An aspartate, flanked by a methionine and a leucine, stands out on one strand of our target, human Sushi domain-containing protein 2 (SUSD2). The binder is a 124-residue nanobody with three binding loops, CDR1 to CDR3. None of these binders has been made or tested, so every structure and binding effect is a prediction.

Target: RLASAFGDPHFVTFDGTNFTFNGRGEYVLLEAALTDLRVQARAQPGTMSNGTETRGTGLTAVAVQEGNSDVVEVRLANRTGGLEVLLNQEVLSFTEQSWMDLKGMFLSVAAGDRVSIMLASGAGLEVSVQGPFLSVSVLLPEKFLTHTHGLLGTLNNDPTDDFTLHSGRVLPPGTSPQELFLFGANWTVHNASSL

Starting binder: EVQLVESGGGLVQPGGSLRLSCAASGFTFSSYTMSWVRQAPGKGLEWIGRIYSGGSTSYNPSLKSLVTISRDNSKNTLYLQMNSLRAEDTATYYCARGRWTFTSGTLEYTFDYWGQGTTVTVSS

Predicted starting complex, target first:
Amino acid sequence: RLASAFGDPHFVTFDGTNFTFNGRGEYVLLEAALTDLRVQARAQPGTMSNGTETRGTGLTAVAVQEGNSDVVEVRLANRTGGLEVLLNQEVLSFTEQSWMDLKGMFLSVAAGDRVSIMLASGAGLEVSVQGPFLSVSVLLPEKFLTHTHGLLGTLNNDPTDDFTLHSGRVLPPGTSPQELFLFGANWTVHNASSL
Amino acid sequence: EVQLVESGGGLVQPGGSLRLSCAASGFTFSSYTMSWVRQAPGKGLEWIGRIYSGGSTSYNPSLKSLVTISRDNSKNTLYLQMNSLRAEDTATYYCARGRWTFTSGTLEYTFDYWGQGTTVTVSS
Repeated sequence: RLASAFGDPHFVTFDGTNFTFNGRGEYVLLEAALTDLRVQARAQPGTMSNGTETRGTGLTAVAVQEGNSDVVEVRLANRTGGLEVLLNQEVLSFTEQSWMDLKGMFLSVAAGDRVSIMLASGAGLEVSVQGPFLSVSVLLPEKFLTHTHGLLGTLNNDPTDDFTLHSGRVLPPGTSPQELFLFGANWTVHNASSL
Repeated sequence: EVQLVESGGGLVQPGGSLRLSCAASGFTFSSYTMSWVRQAPGKGLEWIGRIYSGGSTSYNPSLKSLVTISRDNSKNTLYLQMNSLRAEDTATYYCARGRWTFTSGTLEYTFDYWGQGTTVTVSS
């Protein structure tokens, strides 16, 4: 099953719910206890060509860990465009070979602007550049059914509970923009993240 | 041509230490997972551990206190440090190249190339 986040930022949940959450900070896209999978993203204003910030935000970095795997961050490259892949704050190089084995995951890059991550569980991420921001897609095997939480929603073939807060409370379909912001803010990463 | 050449084996006293090396050539060493495996006389293969391209390691739990695996990507060399050696650590020690492969919806670790081995004998 596929979920995505892109643009300013627009989210499509695993069950197909669409929403926009224009937050600023770090957020939980996905948590799945089945494999201890965690995906987090940073949302920031973009920089326009005249040097000023955009009014909206978009994703500029995403980080992933599953169980005791290596922790990988993919972020926008600052001044050159494209994407950087980091392990322990060190930028990895794919100039000699376009792929790399890490603990619990397999990385590959295409043309410096698309990064694919395959996790030991069979979960996958694809990260690419979209304008001043990044786009992320998450693919989950069927074994994750009923096991997901976060901004990308619950994977249970029922889109009506995709706006489930950390507490378990469910916001109804047709939720106002202010209530959607409550949902987004509810999934804020509060612990220090080394993104 | 992929080549893996182990060295550093020999005779060592019980309680001693030894560092084995594996020189790699013919491939992009820094991108691959590398492993150590041993075979005691008359016994099957025993996996010691592996080191991933990022430097993280996984060890056979029964050997974890005995061994440390490291790599130097600038020298294309894999290392095995062994401490507090015992007679039962007498074996031929092999380095092996592997990688994660995607099979049936999951990643599996597989070996595709092996070295010739270096023999370690622990005796008084």

Numbering runs sequentially along each chain and follows no antibody scheme. Mutations are always in the binder, and each design is compared with the reference, the best design so far.

## Design 1: all three loops

Judge the variant T33→A, S58→Y, R97→K: does binding drop? No, predicted binding stays equally poor. Neither this design nor the starting binder can be placed reliably on SUSD2, so there are no contacts to compare. The starting binder remains the reference.

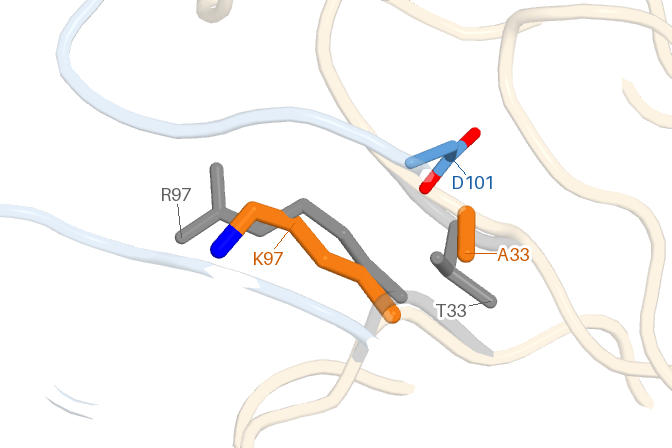
T33→A and R97→K near target D101, with the old binder overlaid on the new pose, old side chains gray, new ones orange and target residues blue. In every panel, a dashed line is a polar contact in that particular model; only those that persist from model to model count as bonds in the text.

## Design 2: positions 32, 33 and 97

How do Y32→W, T33→A and R97→K rate for binding? Beneficial, the prediction says, and this becomes the reference. A defined complex appears, with binder W32 against target W99 and the backbone of binder A33 hydrogen-bonded to target D101. Binder K97 makes no lasting contact. Design 1 shares two of these mutations, so the larger ring at 32 may help, though that design also differs at 58.

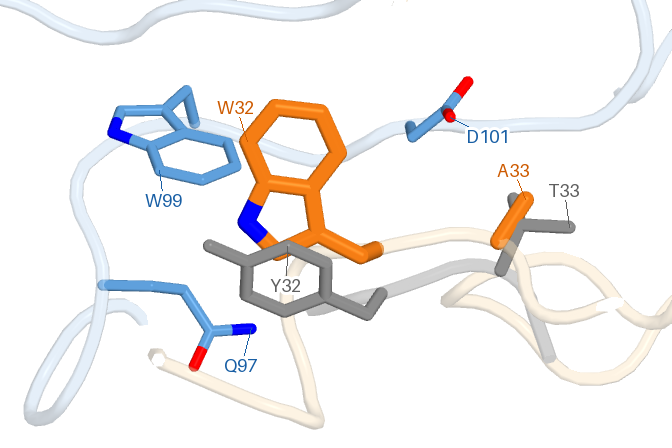
Y32→W and T33→A with target Q97, W99 and D101.

## Design 3: positions 32, 56 and 58

Is it true that W32→Y, S56→N and S58→N leave binding unaffected? No, predicted binding falls sharply, and the reference stays. In the reference, binder S56 hydrogen-bonds to target D70 and rests against target K103, which binder S58 grazes. The variant has no reliable placement. Longer asparagines may fit this spot badly, but the ring facing target W99 changes too.

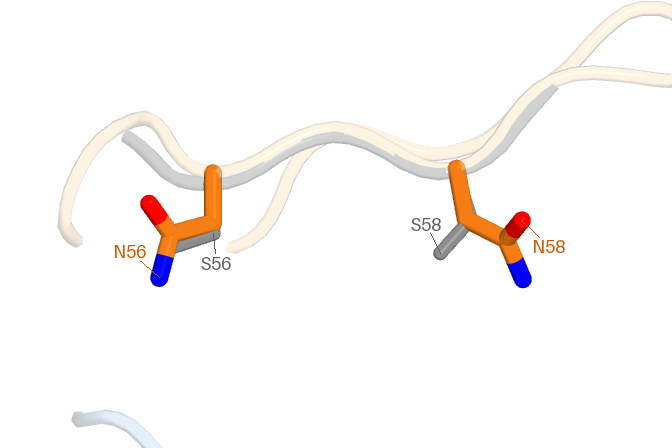
S56→N and S58→N, with the old binder overlaid on the new pose.

## Design 4: two tyrosines

Would W32→Y with T106→Y be a gain or a loss? A large predicted gain, and both carry forward. Binder Y32 still lies against target W99, while Y106 brushes target A120, S121, G122 and K143, where threonine has no steady contact. Binder W100 gains a hydrogen bond to the target M105 backbone, and binder S53 loses its packing on target D101. CDR3 may be better seated, but neither mutation can be credited alone.

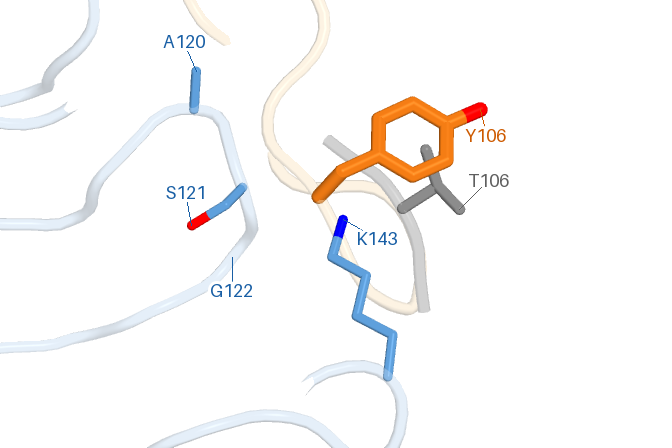
T106→Y with target A120, S121, G122 and K143.

## Design 5: two methionines

Is the variant Y52→M, L107→M worth pursuing? No, it is predicted to bind far worse and is set aside. In the reference, binder Y52 leans on target L102 and K103. Binder L107 nestles among target M105, M118, L119 and A120, pairing backbones with A120. With the methionines, no dependable complex forms. Both are hydrophobic, so shape probably matters at one position or both.

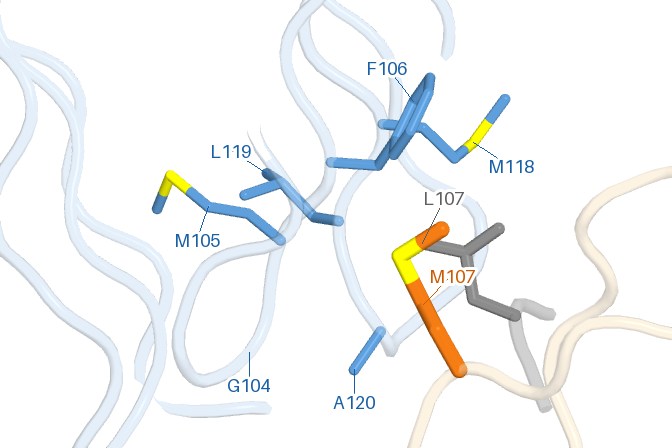
L107→M with target M105, F106, M118, L119 and A120.

## Design 6: positions 50 and 106

What is the net effect of R50→V with Y106→T? A net loss in predicted binding, so the reference stands. Position 50 has no steady target contact either way, and T106 grazes the same target residues as Y106. The contacts do not explain this loss.

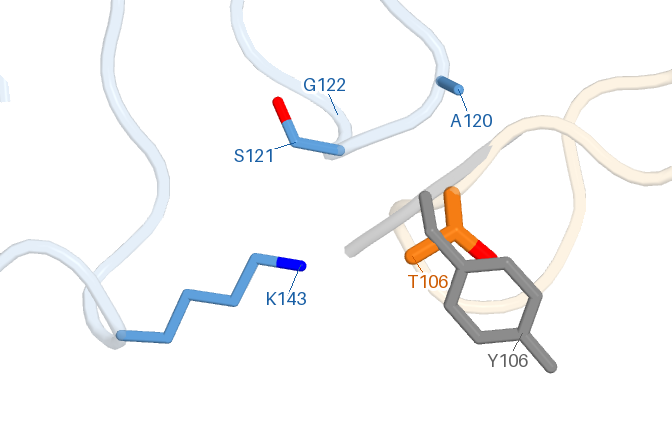
Y106→T with target A120, S121, G122 and K143.

## Design 7: positions 104 to 106

Judge the variant S104→G, G105→S, Y106→T: does binding drop? No, predicted binding climbs slightly, and all three are kept. Binder T106 now settles against target S121, while position 105 stays in light contact and 104 has no steady partner. Binder L107 loses its packing on target M105. Moving the flexible glycine may suit the loop's turn. Since Y106→T is tolerated here, R50→V becomes the likelier cause of the loss in design 6.

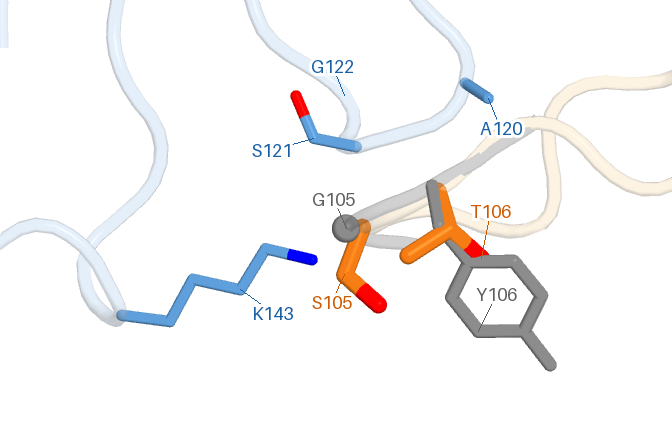
Y106→T and G105→S with target A120, S121, G122 and K143.

## Design 8: positions 56, 98 and 99

How do S56→K, G98→Y and R99→Y rate for binding? Very harmful by prediction, and none is kept. The binder no longer has a credible placement. In the reference, its S56 sits against target K103, where another lysine could be repelled. Its G98 and R99 skim target D101, where two rings could cause crowding. Either effect might be responsible.

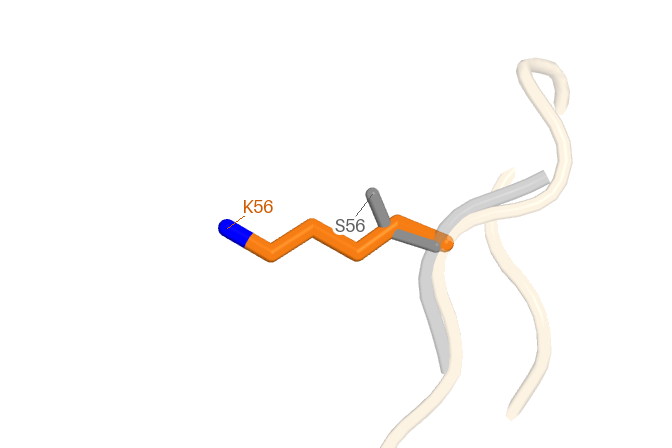
S56→K, with the old binder overlaid on the new pose.

## Design 9: positions 31, 100 and 106

Is it true that S31→M, W100→V and T106→L leave binding unaffected? No, computed binding drops steeply, and the reference stays. Binder M31 lacks the hydroxyl that lets serine hydrogen-bond to the target W99 backbone. Binder V100 still touches target D101 and F106 but loses tryptophan's bonds to the target backbone at L102 and M105. Binder L106 keeps the contact with target S121. New hydrogen bonds appear from binder S105 and Y109, but apparently do not make up for the losses.

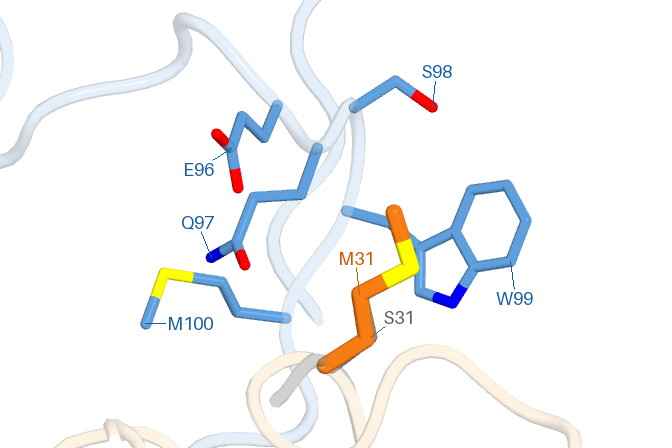
S31→M with target E96 through M100.

## Design 10: positions 28, 30 and 105

Would T28→K, S30→R and S105→N be a gain or a loss? A slight predicted gain, giving a new reference. Binder position 30 trades a hydrogen bond to target Q97 for packing against it and a salt bridge with target E96. Binder K28 only grazes E96, as threonine does, and the light contacts at 105 are unchanged. The new charge pair is a plausible cause, though it is not isolated.

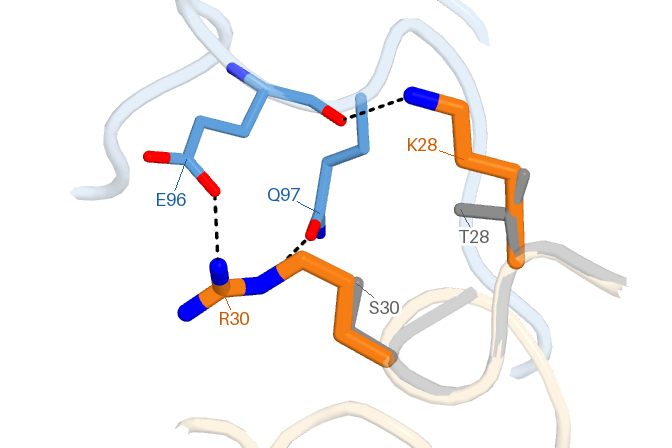
S30→R and T28→K with target E96 and Q97.

## Design 11: positions 100, 102 and 105

What is the net effect of W100→Y, F102→W and N105→S? A slight net gain in modelled binding, and all three carry forward. Binder Y100 lies against target D101, M105 and F106, and hydrogen-bonds to the target backbone at L102 and G104 instead of L102 and M105. Unlike valine, tyrosine retains both a ring and a donor, which may be why it fits. Binder W102 keeps the contact with target M118 and extends to G122, while binder S105 stays peripheral. Binder A33 and Y109 gain contacts with target D101.

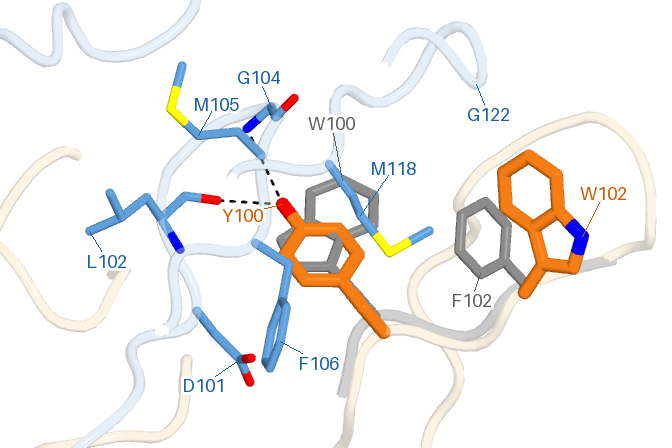
W100→Y and F102→W with target D101, L102, G104, M105, F106, M118 and G122.

## Design 12: positions 104, 105 and 107

Judge the variant G104→S, S105→G, L107→I: does binding drop? Yes, predicted binding drops, and the reference holds. Binder I107 keeps its contacts with target L119 and A120 but loses F106 and M118, perhaps because isoleucine branches closer to the backbone than leucine. Contacts at binder 104 and 105 change little. Farther away, binder R30 loses target E96 and Q97, and binder T57 loses its backbone bond to target K103.

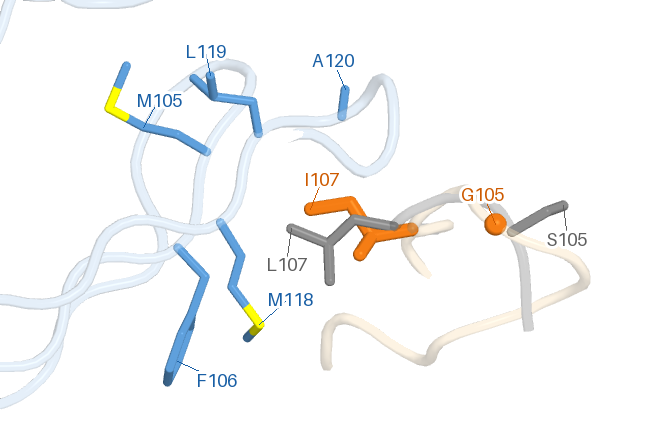
L107→I and S105→G with target M105, F106, M118, L119 and A120.

## Design 13: positions 52, 106 and 107

How do Y52→D, T106→L and L107→T rate for binding? Very harmful by prediction, so they are discarded. No reliable complex remains. Aspartate replaces a ring that rests on target D101, L102 and K103, and it may repel D101. Threonine is probably too small and polar for the hydrophobic patch around target F106 and M118. Binder T106 has only light contacts to lose, but the three effects cannot be separated.

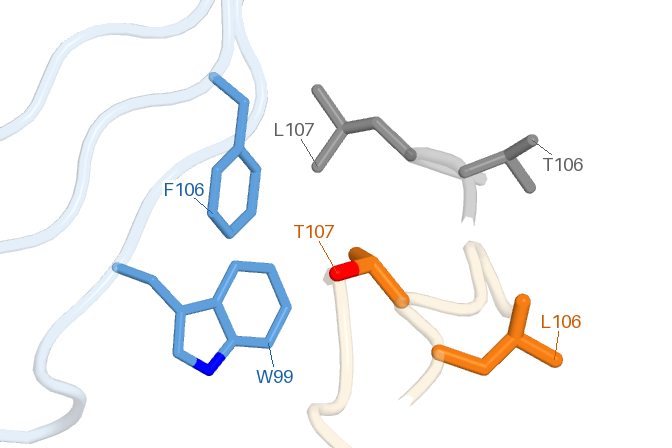
L107→T and T106→L with target W99 and F106, the old binder overlaid on the new pose.

## Design 14: position 33

Is it true that A33→K leaves binding unaffected? No, predicted binding falls sharply, and alanine stays. Alanine bonds to target D101 through its backbone, whereas lysine presses against D101 and forms a salt bridge. Binder K28 and Y100 also gain hydrogen bonds. However, binder Y52 loses its packing on D101, binder T57 its bond to target K103, and Y100 its bond to target L102. This lone mutation probably crowds its neighbours, costing more than the charge pair returns.

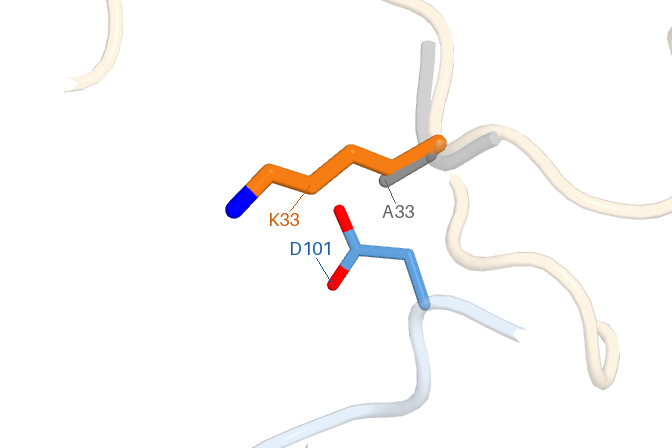
A33→K with target D101.

## Design 15: CDR3 with an aspartate

Would G104→S, S105→G and T106→D be a gain or a loss? Neither: predicted binding is about the same, and the reference is retained. Binder D106 replaces light contacts with a salt bridge to target K143, contacts at 104 and 105 are unchanged, and binder T57 loses its bond to target K103. A salt bridge at the rim may bring little because water competes for both charges.

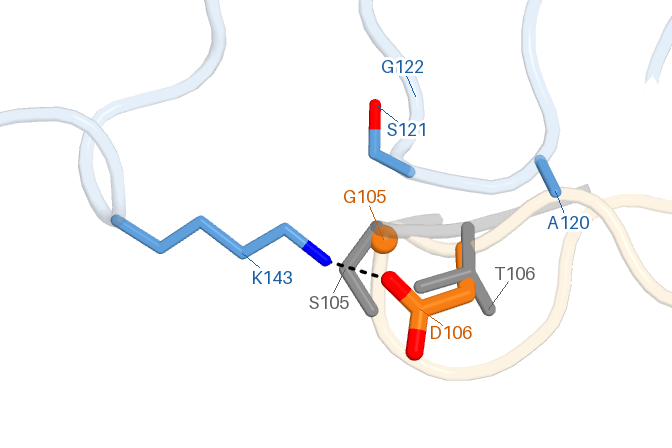
T106→D and S105→G with target A120, S121, G122 and K143.

## What SUSD2 wants from a binder

The best design is design 11, predicted to bind far better than the start. It carries T28→K, S30→R, T33→A, R97→K, W100→Y, F102→W, S104→G and G105→S.

Final binder: EVQLVESGGGLVQPGGSLRLSCAASGFKFRSYAMSWVRQAPGKGLEWIGRIYSGGSTSYNPSLKSLVTISRDNSKNTLYLQMNSLRAEDTATYYCAKGRYTWTGSTLEYTFDYWGQGTTVTVSS

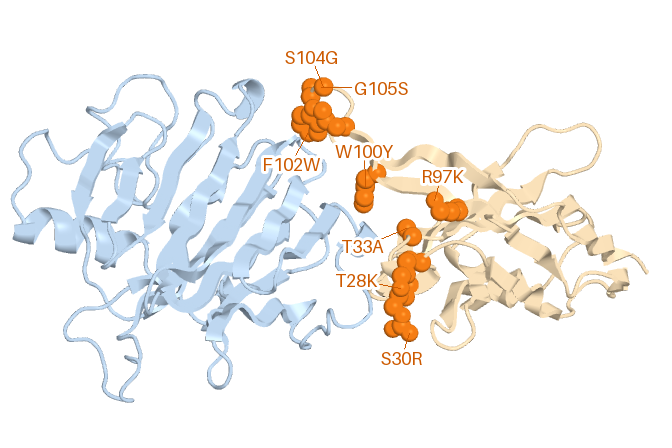
The final complex, with the target pale blue, the binder pale orange and side chains that differ from the start as orange spheres.

The predictions favor a close fit around target D101, held by the backbones of binder S31, A33 and S53 and the rings of binder Y52, Y100 and Y109. Binder position 33 does best small, and 100 as an aromatic hydrogen-bond donor. They also favor a ring at 32 against target W99, serines at 31 and 56, and leucine at 107 against target F106 and M118. Arginine at 30 and tryptophan at 102 accompany slight gains, while binder positions 104 to 106 are more tolerant.

The clearest thing to avoid is lysine at 33, despite its salt bridge. Evidence from combined mutations also argues against replacing Y52 or L107, enlarging S56, and removing the hydrogen-bonding side chains at 31 and 100.